Scientist: The surface this binder covers on the N-terminal methionine acetyltransferase NatC is rich in aromatic side chains, spread over a helix, nearby strands and loops. The binder is a 63-residue minibinder.

The target sequence is: MSQSPITYVPYENEHQLPAIIRLIENDLSEPYSVYTYRYFIHNWPHLCFLAMDKETCVGVIICKLDPHKDRQRGYIAMLAVAKDYRKRAIGSTLVEKAVHAMKKEKADEVVLETEFTNLGALGLYQRLGFIKDKRLYRYYLNGVDAFRLKLFCRTMVKD

The starting binder is: MRNMPRWLERRNALFYALEEYARRKGEDVDAVFDELFESGMPDDYEAVLEEFGDELREILKKY

How do they meet?

Colleague: All structures and binding outcomes here are computed, not measured. The binder's opening loop and the start of helix 1 lie against target Tyr139 to Leu141. Helix 1 continues across target Tyr32, Thr36 and Phe40, and both helices meet target Tyr35 and Tyr39.

Scientist: The first trial makes W7L, E9D and N12E in helix 1. Trp7 touches target Phe40, Lys64 and Tyr75, Glu9 touches target Leu141, and Asn12 hydrogen-bonds to target Ser33 and Thr36. Would dropping this variant mean missing a better binder?

Colleague: No, predicted binding declines sharply. No reliable pose emerges, so contacts cannot say which edit is responsible.

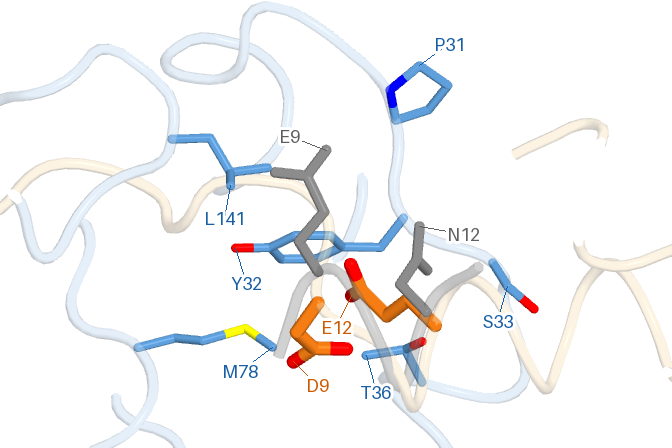
N12E and E9D overlaid on the earlier pose near target Thr36 and Leu141, with old side chains gray, new ones orange and target residues blue. These views use one predicted model apiece and draw its polar contacts as dashes; the text goes by what most predictions agree on, which may be fewer bonds.

Scientist: M1S changes the opening residue, which rests on target Ser29, and R6P changes a helix 1 residue against target Tyr139. Stronger binder or weaker?

Colleague: Stronger, as predicted, so both edits carry forward. Ser1 only grazes target Asp27, while Pro6 lies against target Tyr139 and Tyr140. Proline may steady the helix's start, though neither edit is isolated.

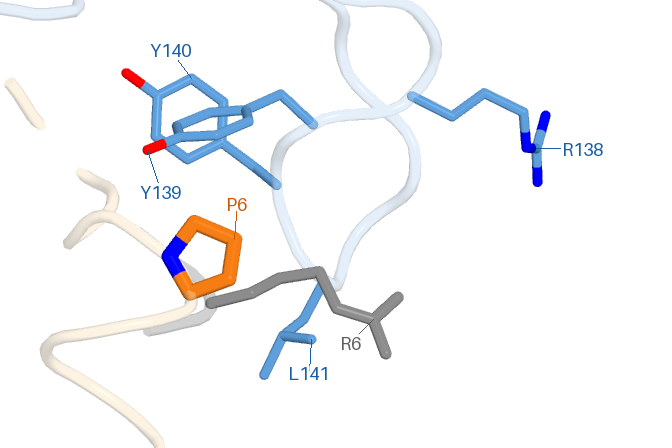
R6P beside target Tyr139 and Tyr140.

Scientist: Phe15 in helix 1 contacts target Tyr35, Thr36 and Tyr39, and Phe33 in helix 2 shares that Tyr35. Tell me what F15R with F33R does to affinity.

Colleague: It greatly lowers predicted affinity, leaving no dependable pose. Charged side chains probably make poor substitutes for rings on this aromatic patch.

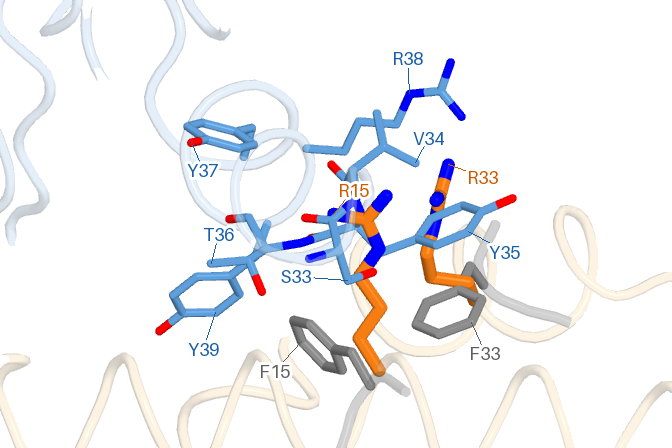
F15R and F33R overlaid on the earlier pose near target Tyr35 and Tyr39.

Scientist: Next come R2M, in the loop skimming target Asp27 and Leu28, and N12D, at the hydrogen bonds to target Ser33 and Thr36. Would I miss an improvement by skipping them?

Colleague: No, modelled binding is about the same, and neither is kept. Met2 nestles against target Asp27, Leu28 and Met78. Asp12 retains both bonds, probably because it matches asparagine's shape.

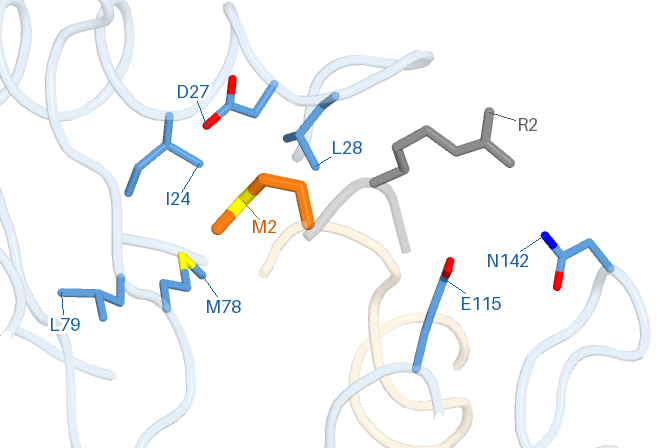
R2M near target Asp27, Leu28 and Met78.

Scientist: In the best design so far, Glu9 touches target Leu141 and hydrogen-bonds to target Tyr32. Asp30 in helix 2 bonds to target Tyr35 and forms a salt bridge with target Arg38. Is E9W with D30M stronger or weaker?

Colleague: Weaker, by prediction. Trp9 keeps only target Leu141, and Met30 scarcely reaches its partners. The lost polar bonds may explain it.

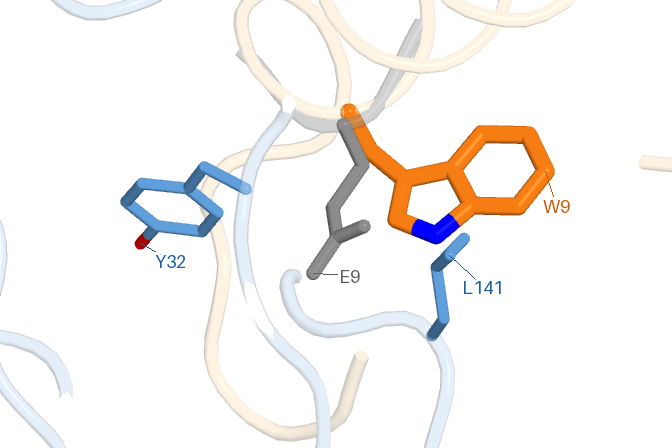
E9W beside target Tyr32 and Leu141.

Scientist: Ser1 brushes target Asp27, while Trp7 sits among target Phe40, Lys64 and Tyr75. What do S1K and W7V do to affinity?

Colleague: They lower computed affinity. Lys1 gains contact with target Asp27 through Ser29, but Val7 just grazes target Tyr75. Losing the large ring probably outweighs that gain.

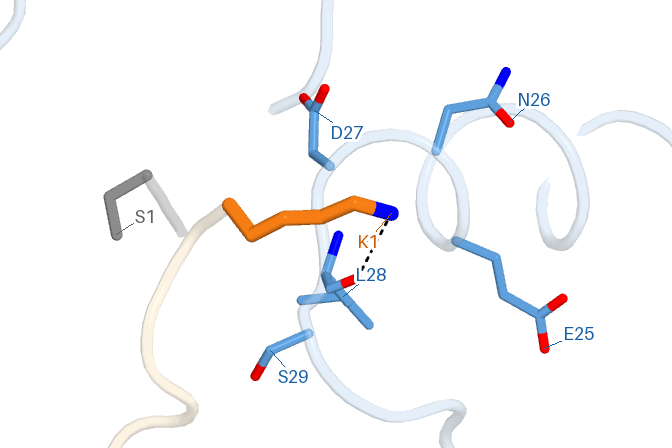
S1K near target Asp27 to Ser29, with the old binder overlaid on the new pose.

Scientist: In helix 1, Arg11 lies against target Tyr39, and Glu19 touches target Tyr35 and hydrogen-bonds to target Ser33. Should R11E with E19M stay on the panel?

Colleague: No, expected binding falls steeply. Glu11 hardly reaches target Tyr39, and Met19 keeps the packing but loses the hydrogen bond. Either loss could matter.

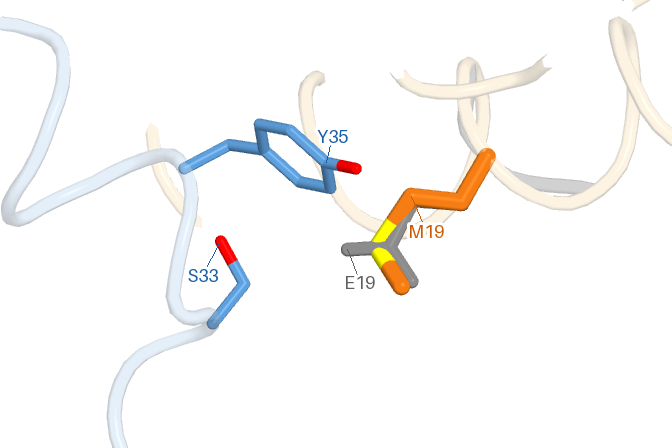
E19M beside target Ser33 and Tyr35.

Scientist: F33N and E38R alter helix 2, where Phe33 meets target Tyr35 and Glu38 skims target His42. Which describes the variant, stronger or weaker?

Colleague: Weaker, in the predictions. Asn33 still meets target Tyr35, while Arg38 finds no lasting partner. A small polar amide probably covers that tyrosine less well than a ring.

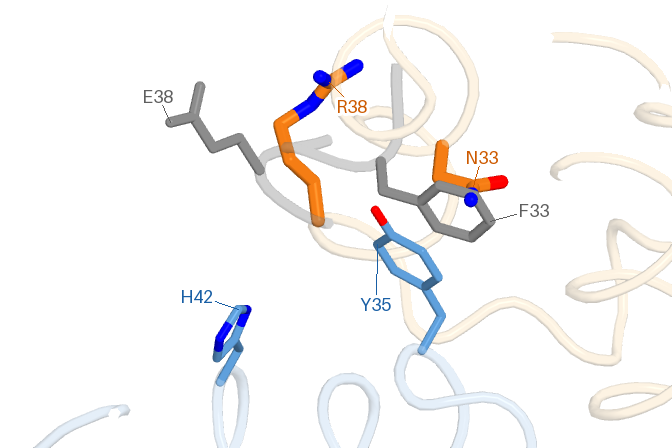
F33N and E38R near target Tyr35 and His42.

Scientist: Leu8 in helix 1 sits against target Thr36 and Phe40, and Pro42, in the loop after helix 2, against target Tyr39. Tell me how L8N with P42L affects affinity.

Colleague: Predicted affinity drops a long way. Asn8 shifts to target Tyr32, and Leu42 makes no stable contact. I suspect the loss of hydrophobic cover on target Phe40, though this trial cannot separate the edits.

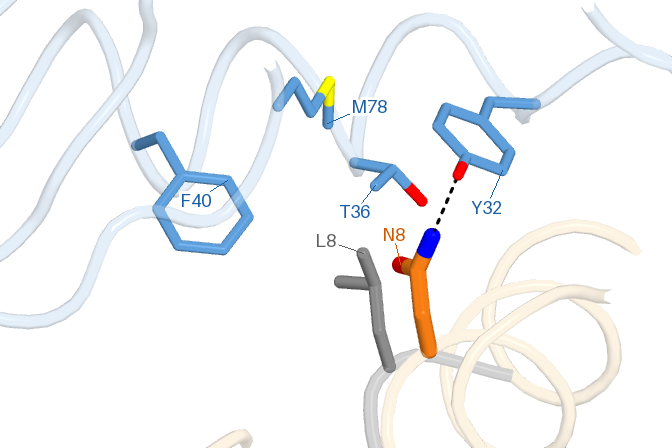
L8N among target Tyr32, Thr36 and Phe40.

Scientist: Now P6R, Y16F and D43N. Pro6 touches target Tyr139 and Tyr140, Tyr16 in helix 1 hydrogen-bonds to the target backbone at Pro31 and Ser33, and loop residue Asp43 bonds to target Tyr39. Would discarding these cost me a better binder?

Colleague: No, modelled binding declines. Arg6 and Asn43 make only glancing contacts, while Phe16 loses the bonds but still lies against target Tyr32 and Ser33. Losing proline's packing may contribute.

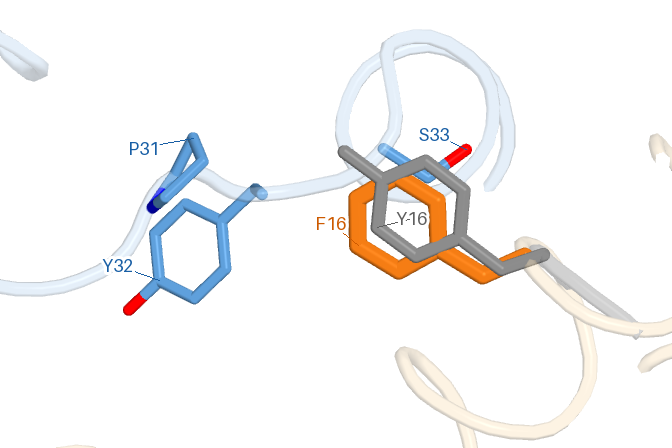
Y16F beside target Pro31, Tyr32 and Ser33.

Scientist: P6L, Y16H and D30M revisit the proline on target Tyr139, the tyrosine on target Tyr32 and the aspartate paired with target Arg38. Stronger or weaker?

Colleague: Much weaker, as computed. Three parts of the interface change together, and without a trustworthy pose the cause stays unclear.

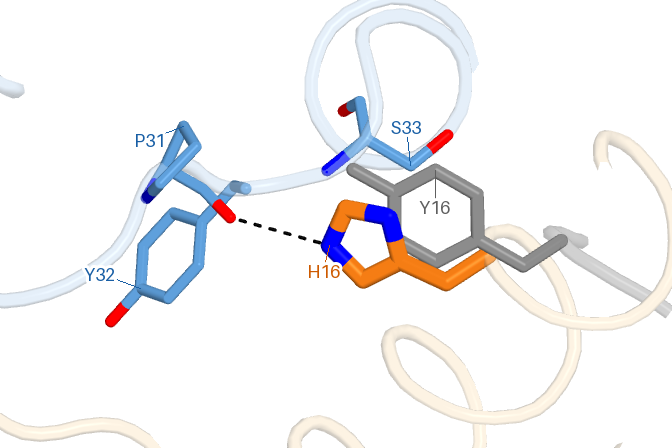
Y16H near target Pro31, Tyr32 and Ser33.

Scientist: Arg2 skims target Asp27 and Leu28, Arg11 rests on target Tyr39, and Tyr16 bonds to the target backbone. What do R2S, R11L and Y16F do to affinity?

Colleague: They raise predicted affinity, and all three join the best design so far. Ser2 remains peripheral, Leu11 holds target Tyr39, and Phe16 covers target Tyr32 and Ser33 without hydrogen bonds. Nonpolar side chains may suit these rings, but no single edit can take the credit.

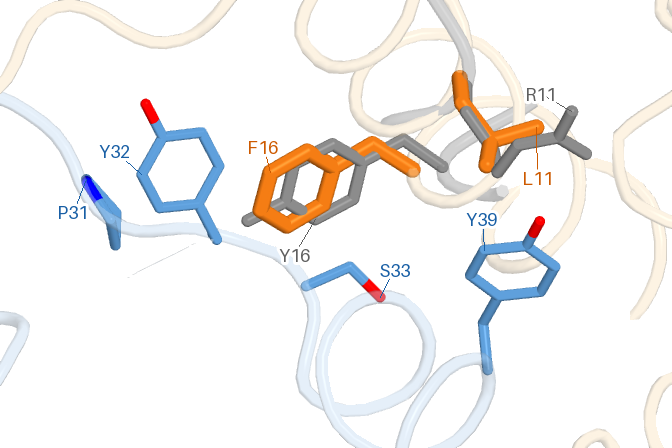
Y16F and R11L near target Tyr32 and Tyr39.

Scientist: Loop residue Asn3 hydrogen-bonds to target Glu115. Asp43 bonds to target Tyr39 and now pairs with target Lys64, close to the negative target Asp66. Is N3W with D43N worth keeping?

Colleague: No, expected binding weakens. Trp3 lies against target Glu115, Tyr140 and Asn142 without the hydrogen bond, and Asn43 has no consistent partner. Bulk at binder position 3 may not replace that bond.

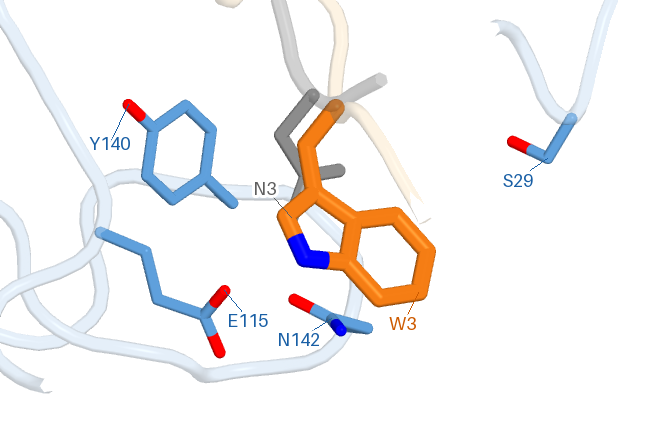
N3W among target Glu115, Tyr140 and Asn142.

Scientist: Trp7 contacts target Phe40 and Tyr75, and Phe37 in helix 2 contacts target Arg38, Tyr39 and His42. Does W7M with F37N make a stronger binder or a weaker one?

Colleague: A weaker one, by prediction. Met7 retains only target Tyr75, and Asn37 loses steady contact altogether. Both rings probably help by spanning several target residues.

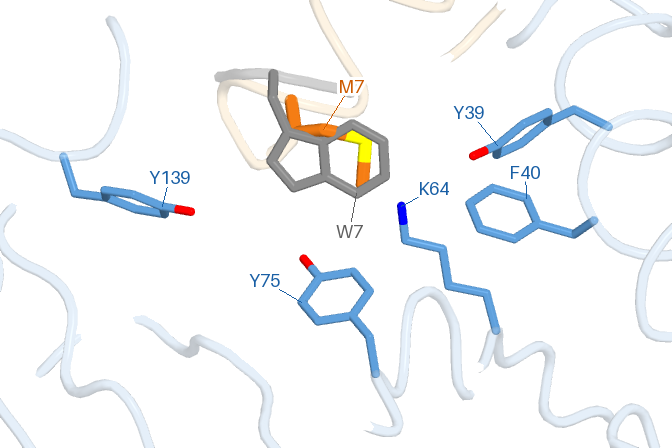
W7M near target Phe40 and Tyr75.

Scientist: Leu11 touches target Tyr39, and Phe33 touches target Tyr35. Tell me what L11I with F33W does.

Colleague: It lowers modelled affinity. Ile11 slips off target Tyr39. Trp33 adds target Arg38 and Tyr39, but binder Phe37 loses both, suggesting that the bigger ring displaces its neighbor.

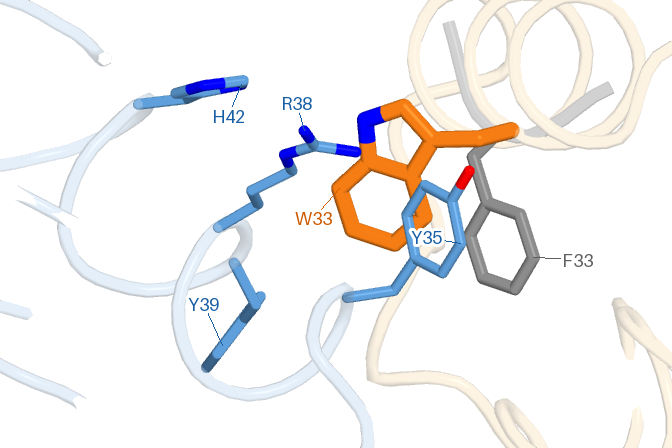
F33W beside target Tyr35, Arg38 and Tyr39.

Scientist: Ser2 brushes target Asp27 and Leu28, and Asn12 bonds to target Ser33 and Thr36. If I drop S2Y with N12I, do I miss a better binder?

Colleague: No, predicted binding is far poorer. Tyr2 only grazes target Leu28. Ile12 fits against target Tyr32 and Thr36, but its side chain cannot hydrogen-bond, which is probably the main cost.

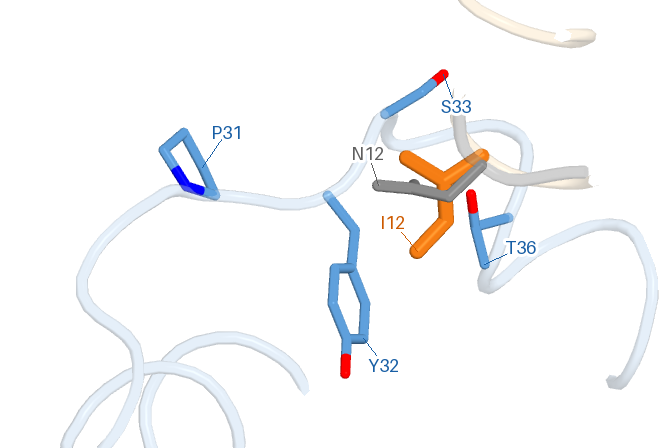
N12I among target Tyr32, Ser33 and Thr36.

Scientist: E9V and F33R replace the glutamate on target Leu141 and the phenylalanine on target Tyr35. Stronger or weaker?

Colleague: Far weaker, as modelled. Both contacts persist, but Arg33 puts positive charge beside target Arg38, and binder Phe37 loses that arginine and target His42. Repulsion is a plausible cause.

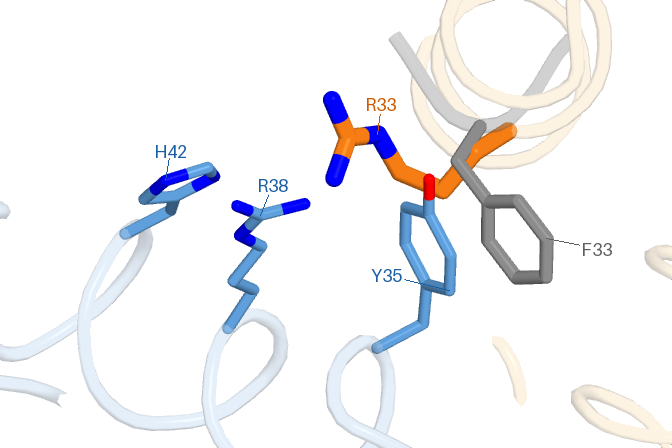
F33R near target Tyr35, Arg38 and His42.

Scientist: Ser2 skims target Asp27, Pro6 rests on target Tyr139, and Leu8 on target Phe40. How do S2R, P6R and L8T affect affinity?

Colleague: They cut computed affinity sharply. Arg2 forms a salt bridge with target Asp27, though near target Arg86, and Arg6 bonds to the target backbone. Thr8 leaves target Phe40 for target Tyr32, as Asn8 does. New polar bonds apparently fail to offset the lost hydrophobic packing.

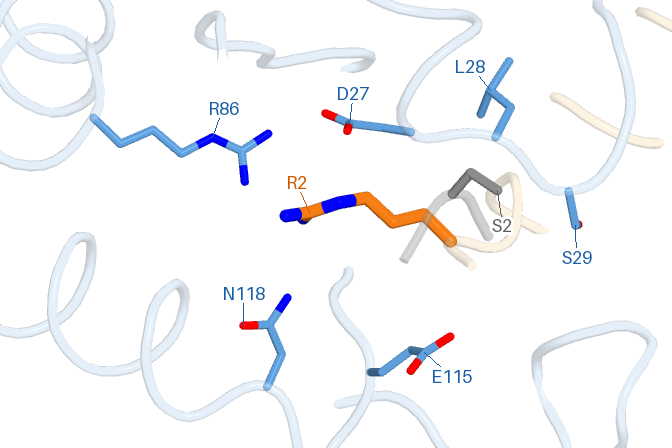
S2R near target Asp27 and Arg86.

Scientist: Pro42 and Asp43 both touch target Tyr39, with Asp43 also near target Lys64 and Asp66. Would leaving out P42L with D43N mean missing a better binder?

Colleague: Yes, keep both, because predicted binding improves. Leu42 and Asn43 touch the target only lightly, so packing doesn't explain it. Removing a negative charge near target Asp66 might help, despite the lost salt bridge. Each edit also appears in losing combinations, where its companions may be responsible.

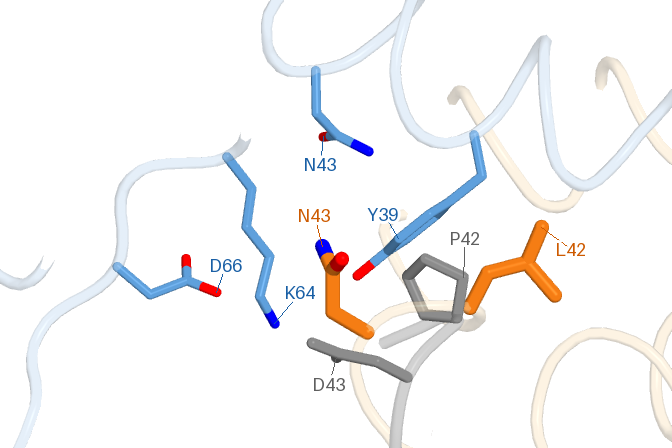
D43N and P42L near target Tyr39, Lys64 and Asp66.

Scientist: Which design is best overall?

Colleague: That one, with predicted binding far better than the start and a confidently modelled interface. It carries M1S, R2S, R6P, R11L, Y16F, P42L and D43N.

Its sequence is: SSNMPPWLERLNALFFALEEYARRKGEDVDAVFDELFESGMLNDYEAVLEEFGDELREILKKY

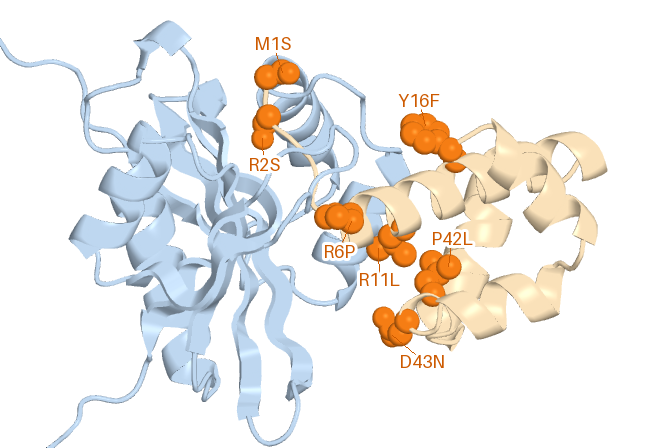
The final complex, with the target pale blue, the binder pale orange and side chains that differ from the start as orange spheres.

Scientist: So what does this target want from a binder?

Colleague: The predictions favor hydrophobic side chains fitted to its rings. That means binder Trp7 and Leu8 on target Phe40, binder Pro6 on target Tyr139, binder Phe16 on target Tyr32, and binder Leu11, Phe15, Phe33 and Phe37 around target Tyr35 and Tyr39.

They also favor a few well-placed polar groups: binder Asn3 at target Glu115, asparagine or perhaps aspartate at binder position 12 for target Ser33 and Thr36, binder Glu19 at target Ser33, and binder Asp30 at target Arg38.

On the binder, they argue against shrinking positions 7 and 37, making 8 polar or 12 hydrophobic, and placing arginine at 15 or 33. Because the edits come in groups, each preference is an inference, and extra contacts alone do not guarantee better predicted binding.